# Fitting an antibody to an Amycolatopsis anti-sigma factor antagonist

A surface that mixes exposed leucines and valines with acidic and basic side chains sets a binder two tasks: to cover the nonpolar patches, and to give partners to the polar groups it buries along the way. The anti-sigma factor antagonist from Amycolatopsis posed this problem for an antibody Fv, across a site made of helices and loops.

Target sequence: MTGVPLLGPDPDEPLAGPREDLVVSVRAIEGAQVLTVEGTVDIRTAARLSEAVTEVMARRPARVVIDLTAVDFLASAGLHVLLVAQHAAGEHTLLRVVATGPSLRSLSLTALDEVLAVYPTLSDATGS

Starting Fv: VH: EVQLQESGTELVKPGASVKISCKASGYTYTYSTIHWVKQRPEQGLEWIGYIQEVDNDIKYNEKFKVKATLTADQSSSTAYMQLNSLTSEDSAVYFCKRIITDGIPRIYWGQGTTLTVSS VL: DIELTQSPSSLSASLGGKVTITCKASQDIDNYIGWYQHKPGKGPRLLIHYASYLQPGIPSRFRGSGSGRDYSFSISNLEGGDIATYYCLQYHDGRTFGGGTKLEIK

Modelled complex:
Amino acid sequence: MTGVPLLGPDPDEPLAGPREDLVVSVRAIEGAQVLTVEGTVDIRTAARLSEAVTEVMARRPARVVIDLTAVDFLASAGLHVLLVAQHAAGEHTLLRVVATGPSLRSLSLTALDEVLAVYPTLSDATGS
Amino acid sequence: EVQLQESGTELVKPGASVKISCKASGYTYTYSTIHWVKQRPEQGLEWIGYIQEVDNDIKYNEKFKVKATLTADQSSSTAYMQLNSLTSEDSAVYFCKRIITDGIPRIYWGQGTTLTVSS
Amino acid sequence: DIELTQSPSSLSASLGGKVTITCKASQDIDNYIGWYQHKPGKGPRLLIHYASYLQPGIPSRFRGSGSGRDYSFSISNLEGGDIATYYCLQYHDGRTFGGGTKLEIK
Repeated sequence: MTGVPLLGPDPDEPLAGPREDLVVSVRAIEGAQVLTVEGTVDIRTAARLSEAVTEVMARRPARVVIDLTAVDFLASAGLHVLLVAQHAAGEHTLLRVVATGPSLRSLSLTALDEVLAVYPTLSDATGS
Repeated sequence: EVQLQESGTELVKPGASVKISCKASGYTYTYSTIHWVKQRPEQGLEWIGYIQEVDNDIKYNEKFKVKATLTADQSSSTAYMQLNSLTSEDSAVYFCKRIITDGIPRIYWGQGTTLTVSS
Repeated sequence: DIELTQSPSSLSASLGGKVTITCKASQDIDNYIGWYQHKPGKGPRLLIHYASYLQPGIPSRFRGSGSGRDYSFSISNLEGGDIATYYCLQYHDGRTFGGGTKLEIK
């Protein structure tokens, strides 16, 4: 019982998962730049999301959609990235967010669904 | 135009239950998040909880977890809050709030339901 | 539960003046705080979210600031239409209103 290491095989190594904790891909759909986000968005991964969003926003597209439906955990660092994205969109870019399940719960718990345009499906977010 | 219509006025006896409604009209397409807030003049505002129409996700303020039950009927665009085991402390105005996204998030409030619990 | 201590409970000020309301949280809430205006017979109106961001249509004479546990809300160039009760609301974990501040204009 107590002979099994509780901290895993290397006690100096963090318990962080594999480096593929977050995948962000970008594609054009129906006149929008769509960022598909998969995995965990937290303090360890938020910078990757922020870099992807910043790169897309720098192109000044008419519409950006951030699809969070494949996000299984959205922590405060990720929520902050979305708020910064909304501010960066300004008057020249329409920002929409697709969220269900865990990501929608995070947005609802933190009242960000009162600030961000949240849609239940990608087709709703990419339509007129 | 979108409007939220609540139950209005309810007069009930202690120990009973009441079910307050919040119906959206003038807008038939969407899901939304519906919040409920309790207002008493000397006690200020208290958040009761929310319900998400899309997946029926519910979060309660722990203070109200036993007192209140939130439900929604998306087909009629109506949200409900049932309050159980009523006491004089439940006498208050209850507001529903609905967040609807149509290009931008739009926030709508009901007119309030005045609940009086009186022996 | 996260508690919010809102001060003061009431204010009296002159037209054209400035008032400041403070809200202290029992723990760090990472700027997840909003400021609401509430007038009798109407639902609360959100003025400021995430500590400092104005809602659309809200004049810039309303201002929020702060971080961590300590937050402030101010109204400049007071108008008669600003007579209301103001609430802070944290949404870091659940939702908790502050005790409210009743504003009167003399």

The structures and all effects on binding described here came from computation, not experiment. H: and L: mark the antibody's heavy and light chains, each numbered sequentially, and unprefixed residues belong to the target. Each step was made on, and compared with, the current lead, which at first was the starting Fv.

## Step 1: L:Y32→F/L:Y50→R

This pair was predicted to be strongly deleterious. In the lead, L:Y32 of CDR-L1 lay against S76 and T110, while L:Y50 of CDR-L2 covered H80 and L83. The variant could not be placed reliably on the target. Arginine may have suited that partly nonpolar patch poorly, although the loss of the L:Y32 hydroxyl could also have contributed.

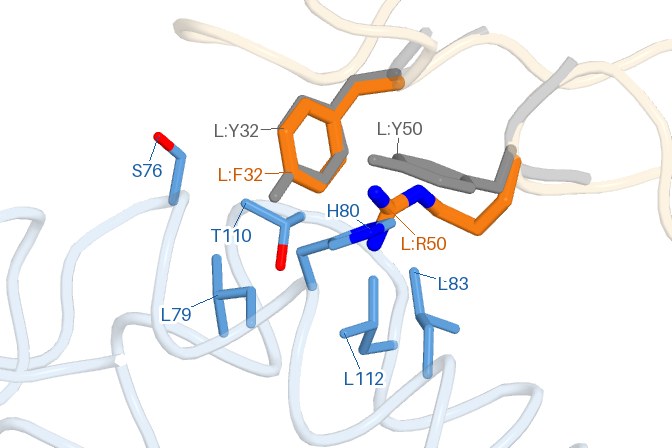
L:Y32→F/L:Y50→R laid onto the lead's pose near S76, H80, L83 and T110, with old side chains gray, new ones orange and target residues blue. Throughout, dashed lines are the polar contacts of just the one model drawn; the discussion ignores those that don't recur across predictions.

## Step 2: L:Y50→I/L:G94→E/L:R95→L

Predicted affinity stayed about level. L:I50 kept contact with L83 but not H80. In CDR-L3, L:R95 gave up its hydrogen bond to the S108 backbone, and L:L95 and L:E94 only grazed L109. A nonpolar side chain thus seemed adequate beside L83, but the lead was retained.

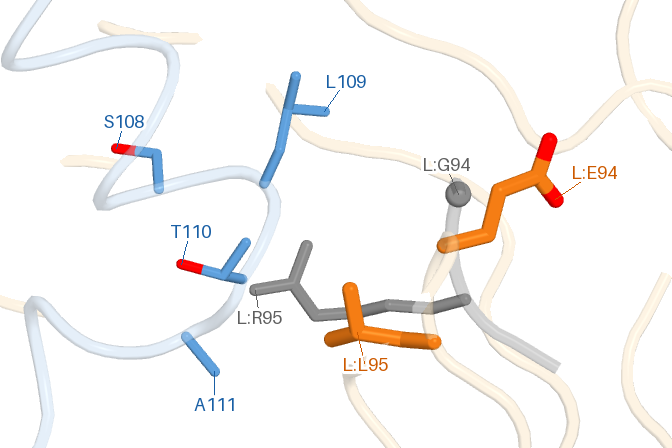
L:R95→L and L:G94→E beside S108, L109, T110 and A111.

## Step 3: H:D102→R/L:Y50→R/L:R95→Y

Predicted affinity fell sharply, and no dependable pose emerged. H:D102 of CDR-H3 had only brushed Y119, whereas the other two changes replaced residues that held H80, L83 and the S108 backbone. Sharing L:R50 with step 1 made that arginine a suspect, without isolating it.

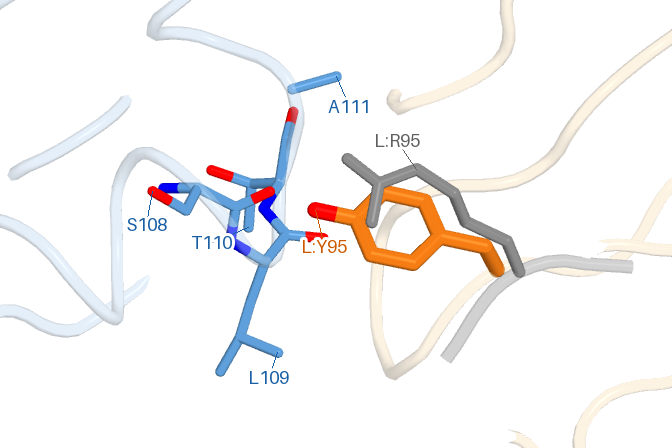
L:R95→Y laid onto the lead's pose near S108, L109, T110 and A111.

## Step 4: H:D55→E/H:I99→V/H:D102→W

These changes were predicted to be highly beneficial, and all three entered the lead. In CDR-H2, the longer H:E55 hydrogen-bonded to the backbone of G101, which aspartate had scarcely reached. H:V99 preserved the packing against D113 and E114. H:W102 spread over Y119, P120 and D124, and neighbouring H:G103 gained a backbone-to-backbone hydrogen bond with V118.

An indole offers aromatic and proline rings a broad nonpolar face, and this swap also removed a negative charge near D124. Both effects plausibly helped, but the gain belonged to the three changes together.

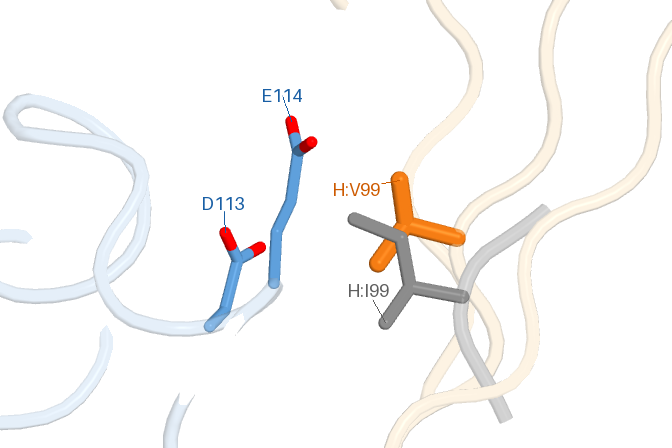
H:I99→V beside D113 and E114.

## Step 5: H:K59→L/L:Y32→M

Predicted affinity rose again, and both changes were carried forward. L:Y32, by then hydrogen-bonded to the S76 backbone, gave way to a flexible methionine that nestled against S76 and T110, while L:D30 gained a hydrogen bond to S76. H:L59 in CDR-H2 touched L109 less than lysine had. Any benefit there may have been electrostatic, since H:K59 had sat close to the positive R105 in the starting model.

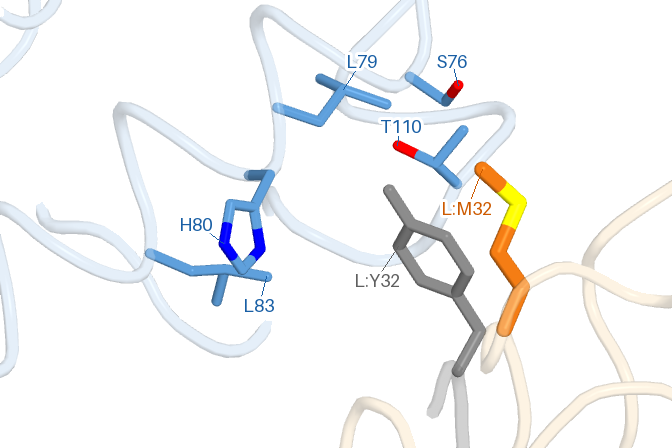
L:Y32→M among S76, L79, L83 and T110.

## Step 6: H:V99→S/H:G103→V

The pair was predicted to be neutral and was not kept. The small H:S99 made little contact with D113 and E114, and H:V103 lost glycine's backbone bond to V118. New contacts may have compensated: H:Y31 settled against V118 and Y119, and H:T33 hydrogen-bonded to D113.

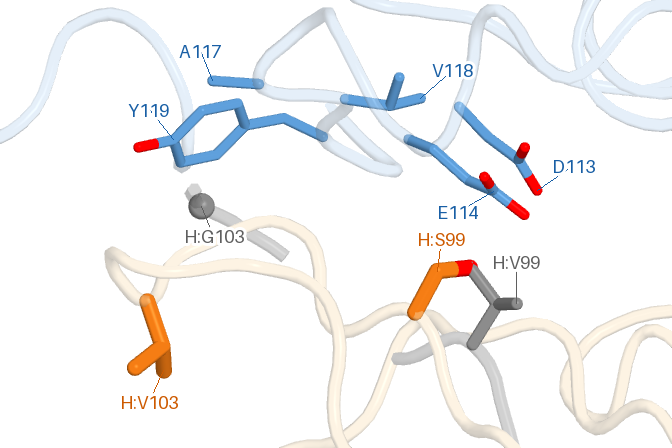
H:V99→S/H:G103→V near D113, E114, V118 and Y119.

## Step 7: H:K97→Q/H:I107→T/L:R95→F

This combination was predicted to be harmful. E114 lost on two sides in CDR-H3, as its salt bridge with H:K97 became a hydrogen bond to glutamine and the packing from H:I107 dwindled with threonine. L:F95 rested on L109 but could not replace arginine's hydrogen bonds to the S108 and L109 backbone. Because losing L:R95 had been tolerated in step 2, the weaker hold on E114 seemed the likelier cause.

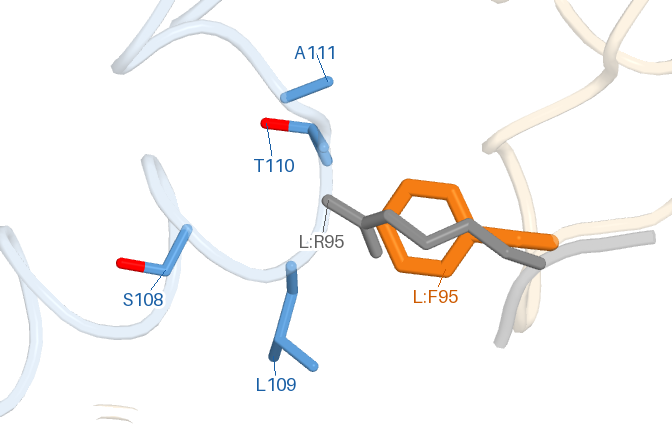
L:R95→F beside S108, L109, T110 and A111.

## Step 8: H:E55→D/H:W102→D/L:M32→Y

Restoring these three starting residues was predicted to be severely deleterious, and left no trustworthy pose. It removed the glutamate that reached G101, the tryptophan on Y119 and P120, and the methionine against S76 and T110. The result supported their joint value without ranking them.

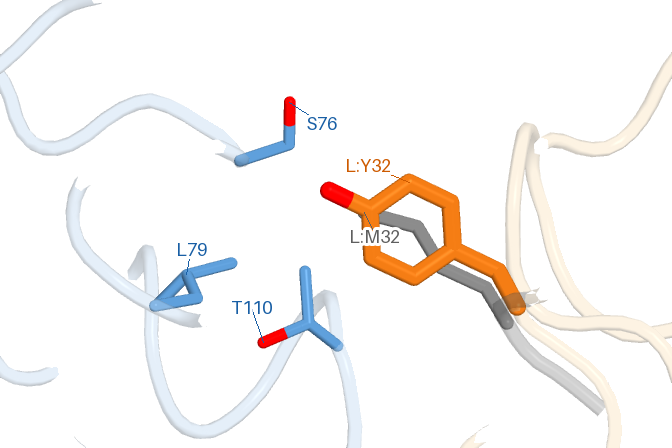
L:M32→Y laid onto the lead's pose near S76, L79 and T110.

## Step 9: H:D57→S/H:G103→R

These changes were predicted to be harmless, though they earned no place in the lead. H:D57 of CDR-H2 gave up its salt bridge with R105, the backbone bond from H:G103 to V118 disappeared, and neither replacement held a lasting contact. The contacts did not explain why this cost so little.

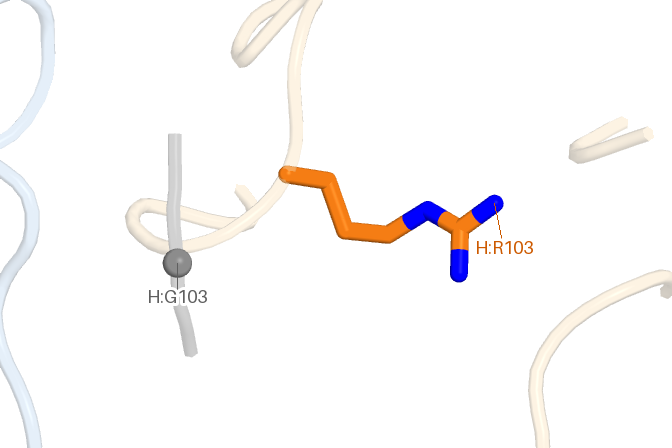
H:G103→R, with the old binder laid onto the new pose and no target residue close enough to be drawn.

## Step 10: H:D57→K/H:K97→Q

Predicted affinity fell. H:K57 put a positive charge beside R105, where aspartate had formed a salt bridge, and H:Q97 again offered E114 only a hydrogen bond. A new salt bridge from H:E55 to R105 did not make up the difference. Read alongside step 9, this suggested that repelling R105, losing the charged partner of E114, or both, mattered more than simply losing H:D57.

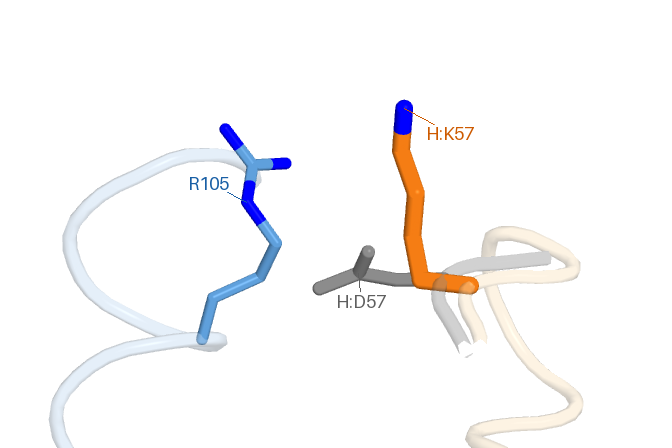
H:D57→K next to R105.

## Step 11: H:Y31→W/H:L59→I

The predicted effect was neutral, so the lead stood. In CDR-H1, H:W31 kept tyrosine's contact with L104 but traded P120 for V118. H:I59 lay against R105 and L109, where leucine had only skimmed L109. These exchanges between similar side chains apparently rearranged the packing without improving it.

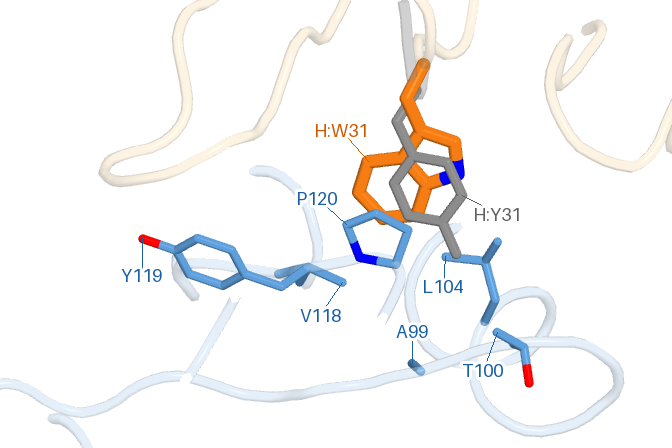
H:Y31→W near L104, V118 and P120.

## Step 12: H:N56→D/L:Y53→F/L:Y91→S

This set was predicted to be helpful and became the current lead. In CDR-L2, L:F53 added V84 to tyrosine's contacts with L83 and H87, as suited a more hydrophobic ring on a largely nonpolar helix face. In CDR-L3, L:S91 gave up packing on A111 but stayed against T110 and hydrogen-bonded to its backbone.

H:D56, like the asparagine before it, had no consistent target contact, though its charge may have favored the nearby R105. Next door, H:E55 gained a salt bridge to that arginine. No single change could be given the credit.

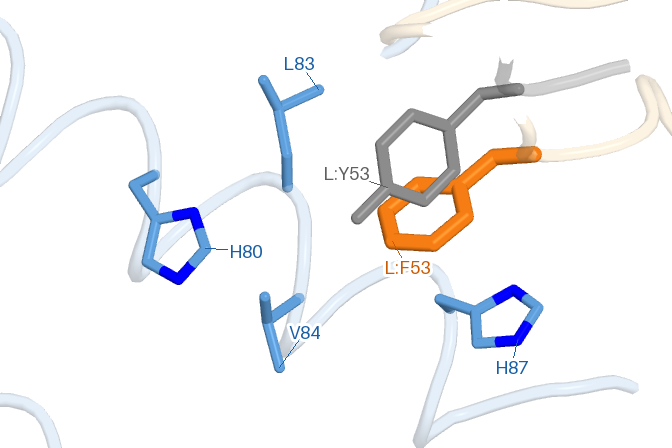
L:Y53→F against H80, L83, V84 and H87.

## Step 13: H:G103→E/L:M32→P

The two changes were predicted to be deleterious. H:E103 lost the backbone bond to V118 and only brushed the target's L94, R96, A117 and Y119. The short, rigid L:P32 retained a trace of methionine's contact with T110 and none with L83. Valine and arginine had been tolerated in place of H:G103, so the lost bond alone seemed an insufficient explanation; the proline or the added negative charge was more suspect.

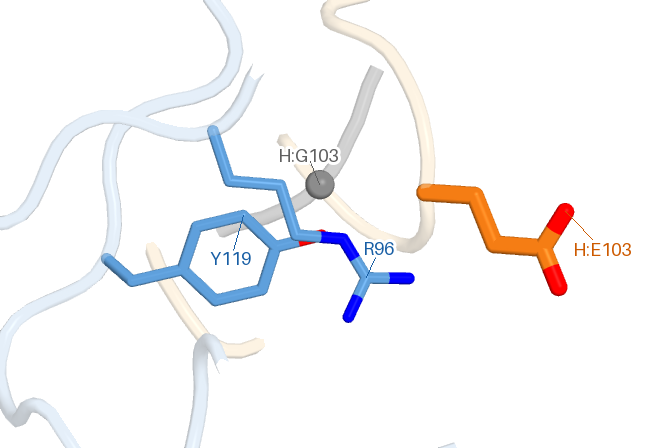
H:G103→E near R96 and Y119, with the old binder laid onto the new pose.

## Step 14: H:V54→A/H:G103→D/L:Y50→R

Predicted affinity dropped steeply, with no reliable pose to inspect. The changes shortened H:V54, which had met L104 from CDR-H2, replaced the glycine bonded to V118, and removed a tyrosine that covered H80 and L83 and hydrogen-bonded to H80. L:R50 had now accompanied a large predicted loss with three different sets of partners, strengthening the case against it.

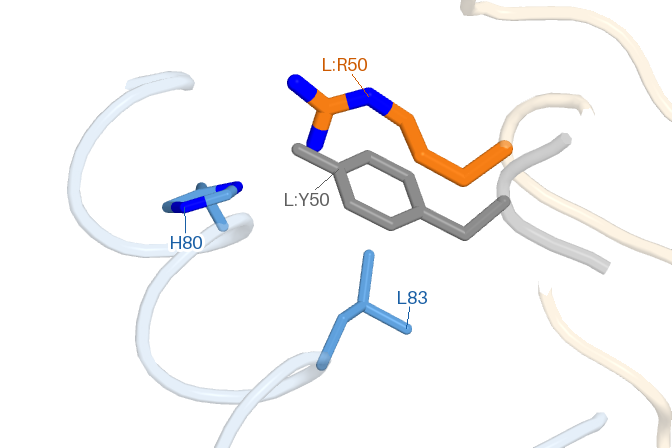
L:Y50→R laid onto the lead's pose beside H80 and L83.

## Step 15: H:V99→H/H:I107→H/L:Q55→I

This trio was predicted to be neutral and was set aside. Both histidines maintained the earlier packing and added hydrogen bonds, H:H99 to the D113 backbone and H:H107 to the E114 backbone. L:I55 in CDR-L2, like glutamine, hardly reached V115. The cost of burying polar rings, and the loss of L104 packing by H:E55 and H:W102, may have cancelled the gains.

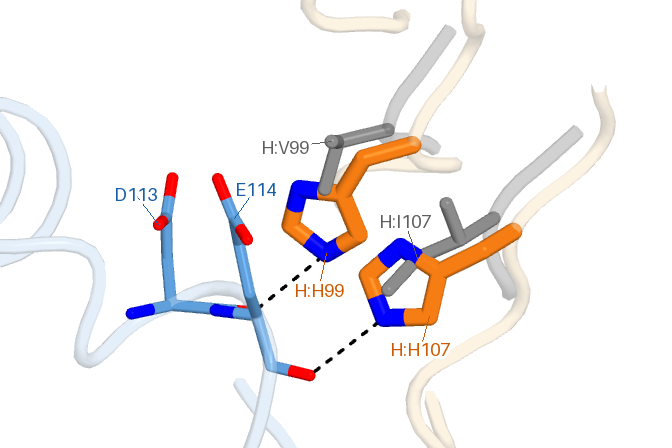
H:V99→H/H:I107→H beside D113 and E114.

## Step 16: H:T33→I/H:Q52→F/L:Y50→W

These changes were predicted to be very harmful, and the complex could not be modelled with confidence. H:T33 of CDR-H1 had sat at the fringe of S108 and D113, and H:Q52 of CDR-H2 had hydrogen-bonded to S108. Their nonpolar replacements may have left those groups without partners, while L:W50 may have been too bulky against H80 and L83.

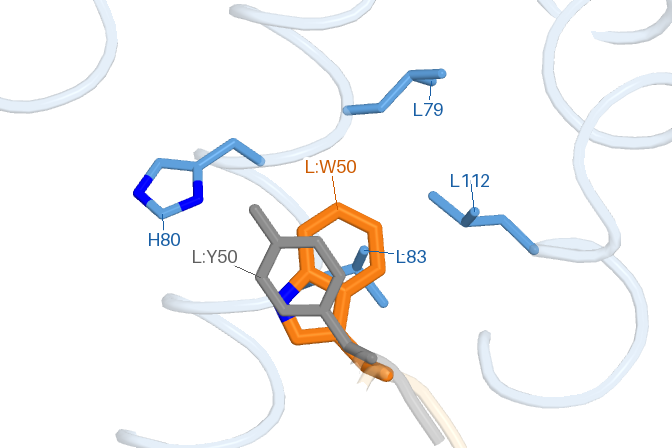
L:Y50→W laid onto the lead's pose near L79, H80, L83 and L112.

## What the predictions favor

The best design was the lead from step 12, which combined the changes of steps 4, 5 and 12. Its interface was modelled with confidence, and its predicted affinity was far above that of the starting Fv.

Final Fv: VH: EVQLQESGTELVKPGASVKISCKASGYTYTYSTIHWVKQRPEQGLEWIGYIQEVEDDILYNEKFKVKATLTADQSSSTAYMQLNSLTSEDSAVYFCKRVITWGIPRIYWGQGTTLTVSS VL: DIELTQSPSSLSASLGGKVTITCKASQDIDNMIGWYQHKPGKGPRLLIHYASFLQPGIPSRFRGSGSGRDYSFSISNLEGGDIATYYCLQSHDGRTFGGGTKLEIK

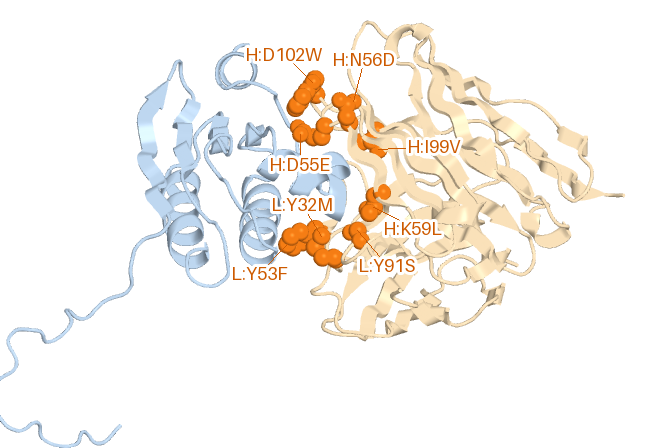
The whole final complex, with the target pale blue, the binder pale orange and side chains that differ from the start as orange spheres.

The predictions favored nonpolar cover in two regions. H:W102 supplied a broad aromatic face to L104, V118, Y119 and P120, while L:Y50, L:F53 and the flexible L:M32 surrounded L83 on the helix bearing H80, V84 and H87. Between them, H:P105 lay along E114 to A117, and H:Y50 covered S108 and L109.

Charged groups were best matched by opposites: H:K97 for E114, and acidic CDR-H2 residues for R105, with H:E55 long enough to reach the G101 backbone too. Hydrogen bonds from H:Q52, L:S91 and L:R95 served the S108 to T110 stretch. Positions H:31 and H:99 accepted alternatives, and H:57, H:103 and L:95 accepted some.

Although every change was tested in combination, the predictions argued most consistently against arginine at L:50 and against giving up H:K97. More tentatively, they disfavored positive charge beside R105, tryptophan at L:50, proline at L:32, acids at H:102 or H:103, and nonpolar replacements for H:T33 and H:Q52 beside S108.